Side-chain swaps in a minibinder against an Oscillibacter RelE/ParE family toxin

A leucine on the face of a helix marks the middle of the binding site on the target, a type II toxin-antitoxin system RelE/ParE family toxin from Oscillibacter. Every structure and binding effect described here is computed, not measured.

Target sequence: MSKYKVVTAHCVHAMLLQHTAFIAGVSTPAAKRFRDEFADVLKRLSENPFQFPPYEDPNLPKDVYRGAFFANWYKAVFSVSDNVVYLDAVIDCRAKSDTFWADK

Starting 80-residue minibinder: MSKREERYSEPGSSKSAELFKKEALEKAKELIEKKGALEKAKNYILAAVLFSDIDENLSIEDLMIILKAFIEKVKKLLKQ

A model of the two together, with the target as the first chain:
Amino acid sequence: MSKYKVVTAHCVHAMLLQHTAFIAGVSTPAAKRFRDEFADVLKRLSENPFQFPPYEDPNLPKDVYRGAFFANWYKAVFSVSDNVVYLDAVIDCRAKSDTFWADK
Amino acid sequence: MSKREERYSEPGSSKSAELFKKEALEKAKELIEKKGALEKAKNYILAAVLFSDIDENLSIEDLMIILKAFIEKVKKLLKQ
């Protein structure tokens, strides 16, 4: 069984903080659950990132990204290369637009 | 090679924990300087605690107690 190394882009740290801080303003238990669900996504990515479906966006290269849906409203956007999972964004699916590729 | 690796870190590593702390402190400083934003600053510190490696001598609960007390002191100074 192959295992994948998971790494997160530094811009994702700010995204996680912003989402978690917003949730904590509503409910501290909900912020803890958001963290726990994200940790579960990381574990599942390390086991088999291909269980998650392709992620499509007109501003992204086709057939490169996948998305792991979690915590009701969020998606972890990642790509896979050489047994490494590169997590590039955690987006709020209720938000209108996301241009995380501009930092590449 | 260095460009790609410089933009990523492993979850749970000391580098990742330092990035969470750095980003949260920068945002919290900004929010503390704004009138009426102290509760938002607290939320960023809590978020950083949730994503940090906590085996660095403090439990999450202990850190939250200390930060809450600090924020209350800053609130009093700003309202005088």

That leucine, Leu17, lies against binder helices 2 and 3, while the loop after binder helix 1 follows the target strand around Thr8. Each mutant is made from and compared with the running best, initially the starting design.

Mutant 1 combines F20Y and L46E. Binder Phe20, in helix 2, rests on target His13, Leu16 and Leu17, while Leu46, in helix 3, grazes target Ala24 and Thr28. The mutant is predicted to bind more weakly. It has no reliable modelled placement, but added polarity may suit these largely nonpolar surfaces poorly.

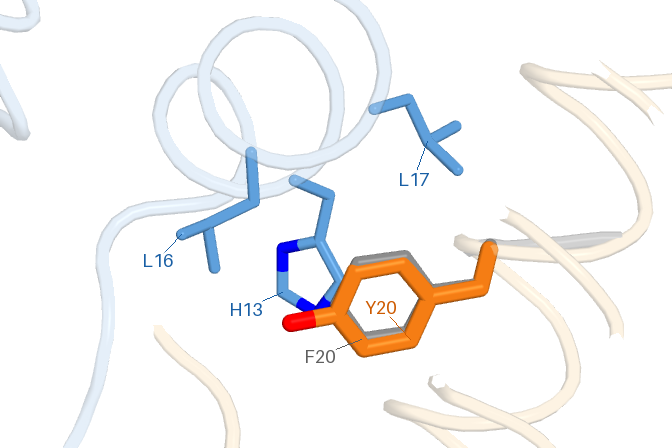
F20Y beside target His13, Leu16 and Leu17, with the old side chain gray, the new one orange and target residues blue. Only one of the repeated predictions is pictured each time, with dashes for its possible hydrogen bonds; the description keeps to bonds found in a majority of the models.

Mutant 2, S16L, replaces a helix 2 serine that hydrogen bonds to target His13. Predicted binding is weaker. The new contacts are uncertain, though leucine is bulkier and lacks a hydroxyl to offer the histidine.

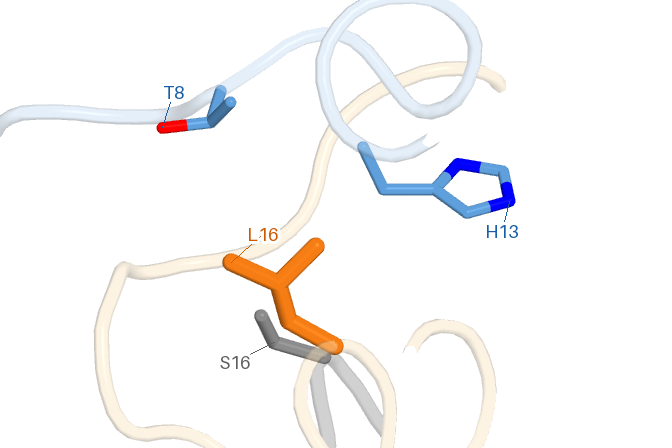
S16L near target Thr8 and His13.

In mutant 3, A48K changes a helix 3 alanine that lightly touches target Leu17. This design is predicted to bind far more weakly. No dependable complex emerges, possibly because a long, charged side chain fits badly beside the leucine.

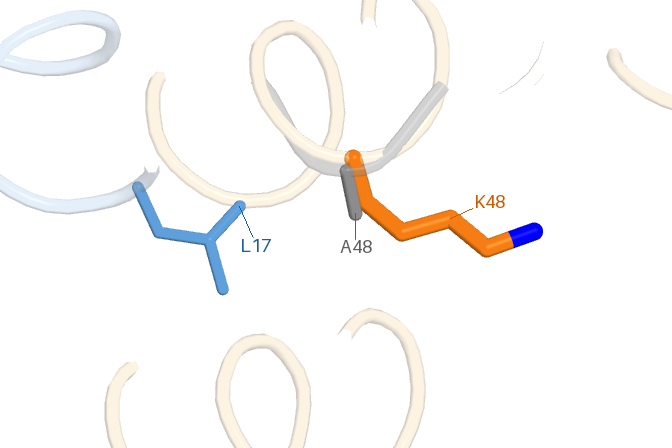
A48K next to target Leu17.

Mutant 4 carries E10L, S16M and N43Q. Binder Glu10 forms a salt bridge from the loop to target Lys5, Ser16 bonds to target His13, and Asn43 in helix 3 meets target Ala21 and Ala24. Modelled binding is much weaker. The geometry is unresolved, but losing the charge and the hydroxyl could both contribute.

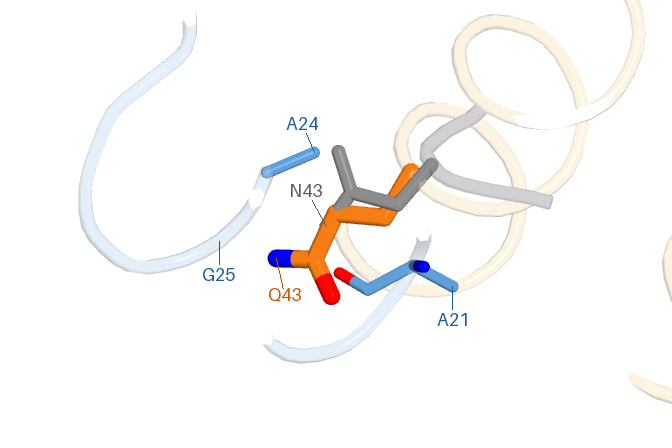
N43Q by target Ala21, Ala24 and Gly25.

Mutant 5 pairs two loop swaps, S9V and N57D. Binder Ser9 hydrogen bonds through its backbone to target Thr8, and Asn57 has no lasting target contact. The pair is predicted to bind more tightly and becomes the running best. Val9 keeps the backbone bonds and Asp57 stays unengaged, while binder Tyr8 loses a backbone bond to target His10 and Phe51 loses touch with target Phe38. The contacts do not explain the gain, though valine may favor a strand-like backbone.

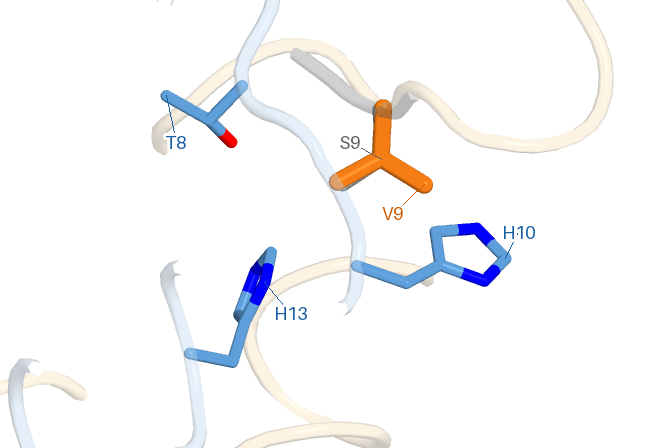
S9V with target Thr8, His10 and His13.

Mutant 6 introduces R4S, L46I and A47Y. Binder Arg4, in helix 1, leans on target Tyr86, Leu46 skims target Ala24 and Thr28, and Ala47 nestles against target Leu17, Thr20 and Ala21. Far weaker binding is predicted, with no trustworthy arrangement of the chains. Crowding by tyrosine in an alanine-sized space is plausible, but that swap is not tested alone.

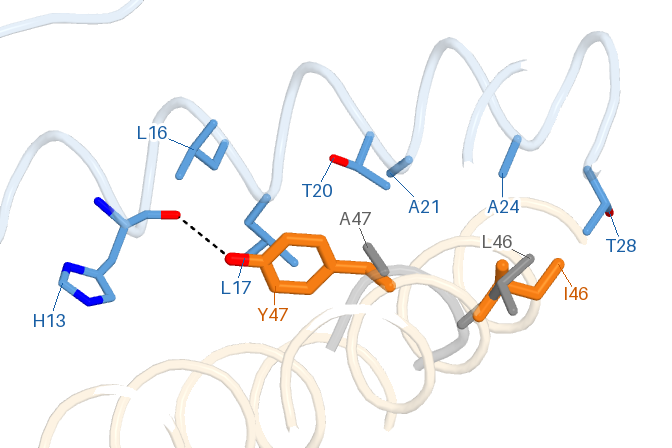
A47Y and L46I among target Leu17, Thr20, Ala21, Ala24 and Thr28.

Mutant 7, L19I, alters a helix 2 leucine lying against target His10 and His13. It is predicted to bind more tightly, and the swap is carried forward. Ile19 touches the same histidines, and binder Val9 now reaches target His10. Branching nearer the backbone may improve the local fit.

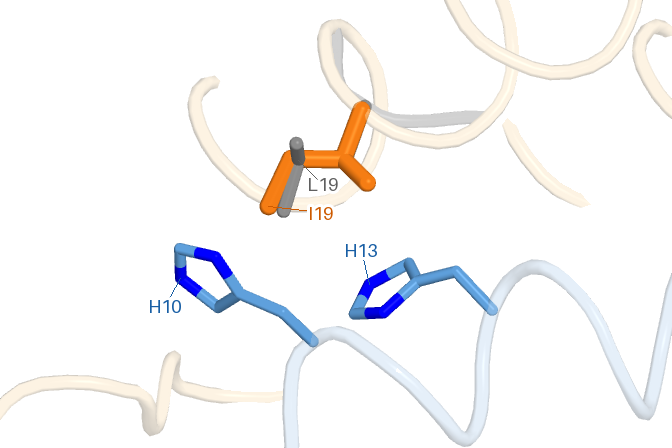
L19I against target His10 and His13.

Mutant 8 makes R4Y, E5D and V9A. In the running best, Arg4 brushes target Asp88, Glu5 touches and hydrogen bonds to target Tyr86, and Val9 contacts target Thr8 and His10. Predicted binding weakens. Tyr4 meets target Tyr86 and binder Glu6 gains a backbone bond to His10, but Asp5 disengages and Ala9 keeps only its bonds to Thr8. The shortened side chains may not reach their partners.

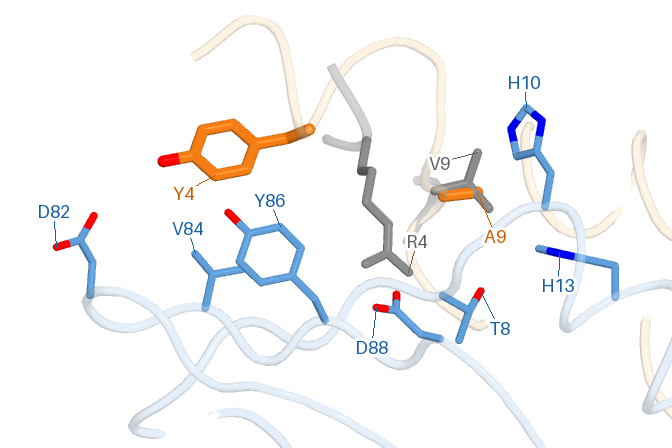
V9A and R4Y near target Thr8, His10, Tyr86 and Asp88.

Mutant 9 combines V9T, I19S and F20Y, at positions that together cover target Thr8, His10, His13, Leu16 and Leu17. It is predicted to bind far more weakly. Thr9 and Tyr20 keep similar neighbors, but Ser19 leaves His10 and hydrogen bonds to His13, which loses its bond to binder Ser16. Hydroxyls are costly to bury, so this patch probably prefers nonpolar cover.

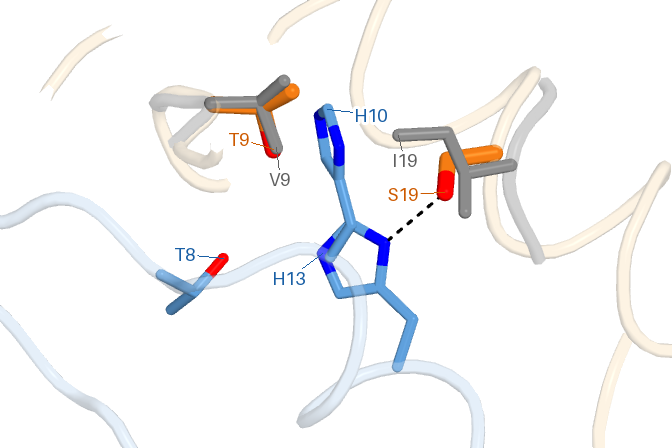
V9T and I19S beside target Thr8, His10 and His13.

Mutant 10 brings E56K, in the loop after helix 3, with I60E and I66K in helix 4. Of the old residues only Ile60 reaches the target, grazing Lys32. Tighter binding is predicted, making this the running best. Glu60 lies against target Lys32, and binder Lys56 and Asp53 make backbone hydrogen bonds to target Arg35. Binder Leu46 settles on target Thr28, and Phe51 regains target Phe38. An acid near this basic patch may help, although the swaps cannot be credited separately.

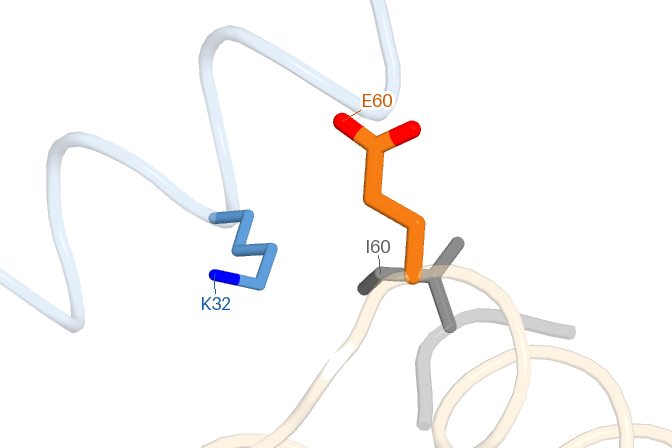
I60E near target Lys32, with the old binder laid onto the new pose.

Mutant 11 contains E23K, L46I and L63I. Binder Glu23, in helix 2, hydrogen bonds to the backbone of target Ala14, Leu46 rests on target Thr28, and Leu63 in helix 4 skims target Thr28 and Lys32. Predicted binding is about the same, so the running best stands. Lys23 lies along target His13 and Ala14, and Ile63 meets Thr28 as Ile46 draws back. Binder Ile54 gains contacts and Glu5 loses its hydrogen bond, so the changes may cancel.

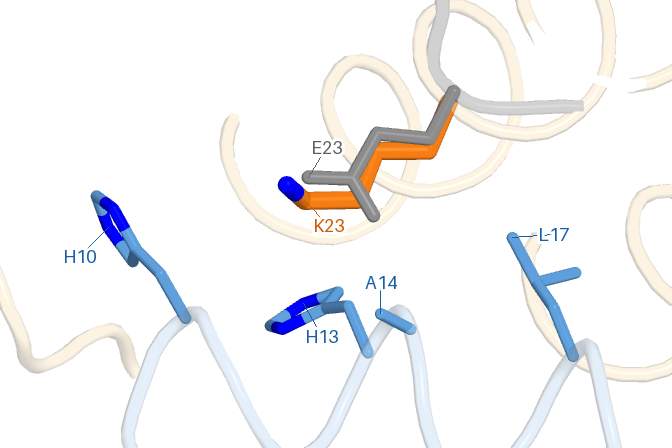
E23K with target His10, His13, Ala14 and Leu17.

Mutant 12 isolates E23K, replacing the glutamate bonded to target Ala14. Modelled binding is essentially unchanged, and the swap is not kept. Lysine's contact with target His13 and Ala14 may offset the loss of that bond and of the one from binder Glu5 to target Tyr86.

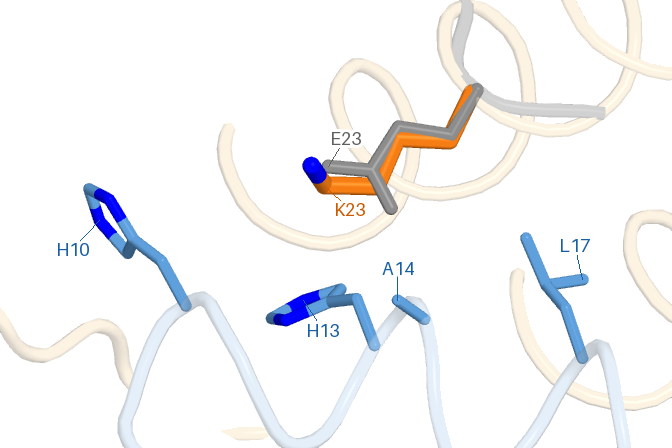
E23K beside target His13 and Ala14.

Mutant 13 makes Y8D, A48I and F51Y. Binder Tyr8 spans target Val7, Thr8, Ala9 and Tyr86 and hydrogen bonds to Asp88. Ala48 grazes target Leu17, and Phe51 in helix 3 sits among target Leu16, Thr20, Phe34, Arg35 and Phe38. The prediction is for much weaker binding. Asp8 loses Ala9 and Asp88, Tyr51 bonds to Thr20 but leaves Leu16 and both phenylalanines, and binder Glu10 loses its salt bridge. Lost ring packing and repulsion from target Asp88 may outweigh new contacts elsewhere.

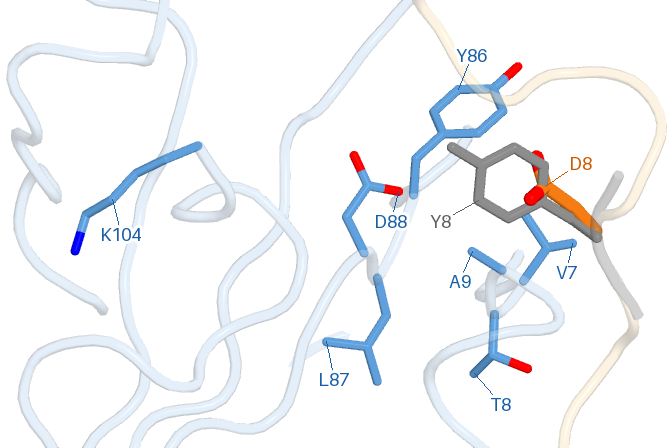
Y8D among target Val7, Thr8, Ala9, Tyr86 and Asp88.

Mutant 14, L46Y, changes the leucine resting on target Thr28. It is predicted to bind about as tightly and is not retained. Tyr46 covers target Ala24 as well as Thr28, suggesting an edge with room for a ring but little reward for one.

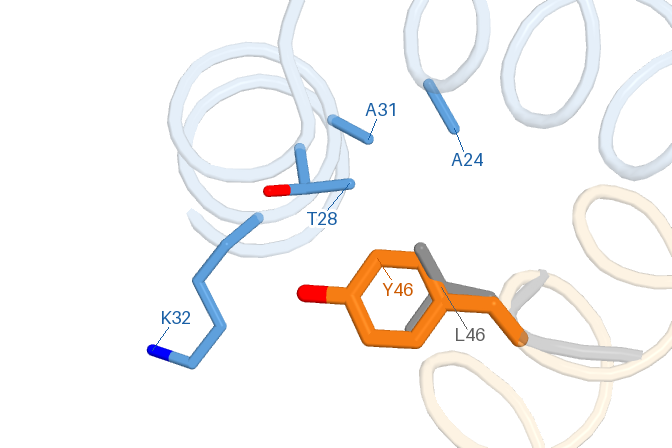
L46Y by target Ala24, Thr28, Ala31 and Lys32.

Mutant 15 joins Y8F, V9L and F20R. Binder Tyr8 bonds to target Asp88, Val9 pairs with target Thr8, and Phe20 covers target His13, Leu16 and Leu17. Predicted binding weakens sharply. Phe8 keeps its packing without the hydrogen bond, Leu9 keeps the backbone bonds, and Arg20 touches only His13, which loses its bond to binder Ser16. Uncovering the target leucines is one likely cost, despite a new salt bridge from binder Arg4 to Asp88.

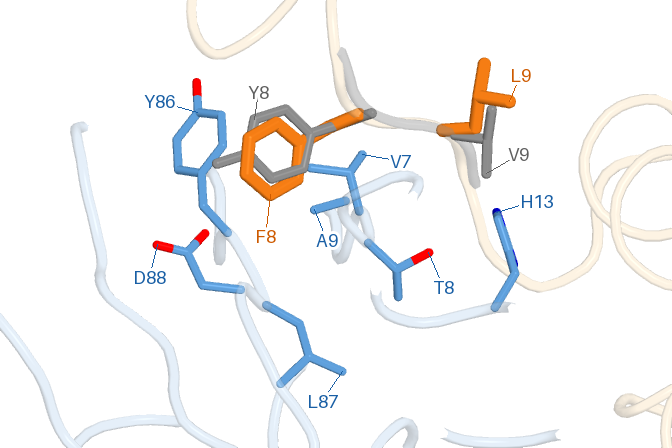
Y8F and V9L near target Thr8, His13, Tyr86 and Asp88.

Mutant 16 couples S14E with E23K in helix 2. Binder Ser14 has no stable target contact, while Glu23 bonds to target Ala14. Computed binding hardly changes, and neither swap is kept. Glu14 finds no steady partner and Lys23 behaves as before, so both positions appear tolerant.

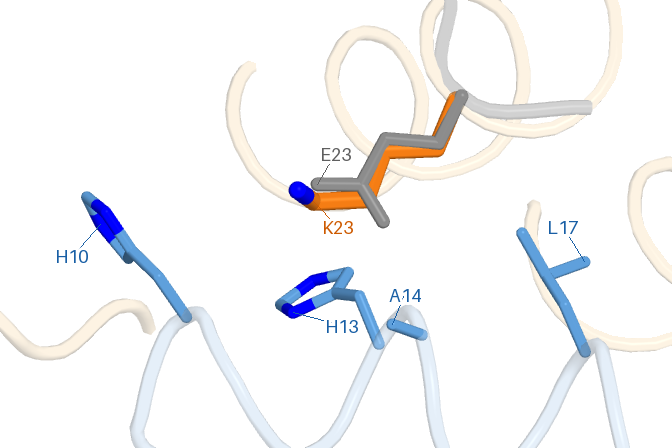
E23K alongside target His10, His13, Ala14 and Leu17.

The overall best is mutant 10, which carries S9V, L19I, E56K, N57D, I60E and I66K. It is predicted to bind far more tightly than the starting design, through a confidently modelled interface.

Final sequence: MSKREERYVEPGSSKSAEIFKKEALEKAKELIEKKGALEKAKNYILAAVLFSDIDKDLSEEDLMIKLKAFIEKVKKLLKQ

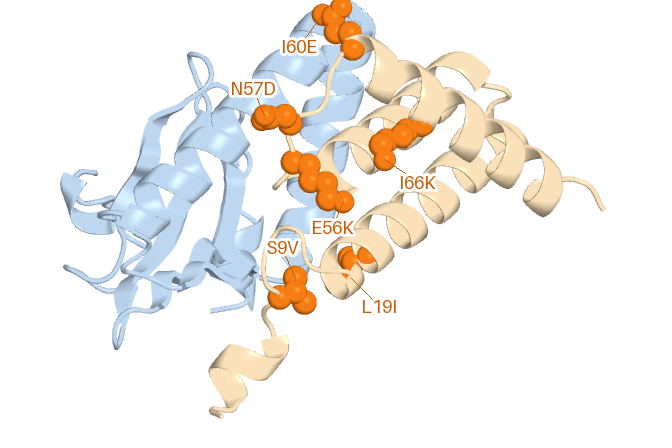
The final complex, with the target pale blue, the binder pale orange and side chains that differ from the start as orange spheres.

The predictions favor a nonpolar center on the binder: Phe20 over target Leu16 and Leu17, Phe51 against target Phe34 and Phe38, Ile19 on the target histidines, and small residues at 47 and 48. Along the target strand, they favor Tyr8 reaching target Asp88, Val9 pairing with Thr8 and Glu10 meeting Lys5. Target His13 suits binder Ser16, target Arg35 suits an accessible loop backbone, and target Lys32 may welcome an acid at 60. Binder positions 14, 23 and 46 tolerate some variation. Single swaps argue against leucine at 16 and lysine at 48. Combined swaps argue, less directly, against bulk at 47, shorter side chains at 5 and 9, loss of the tyrosine at 8, and polar groups at 19, 20 or 51.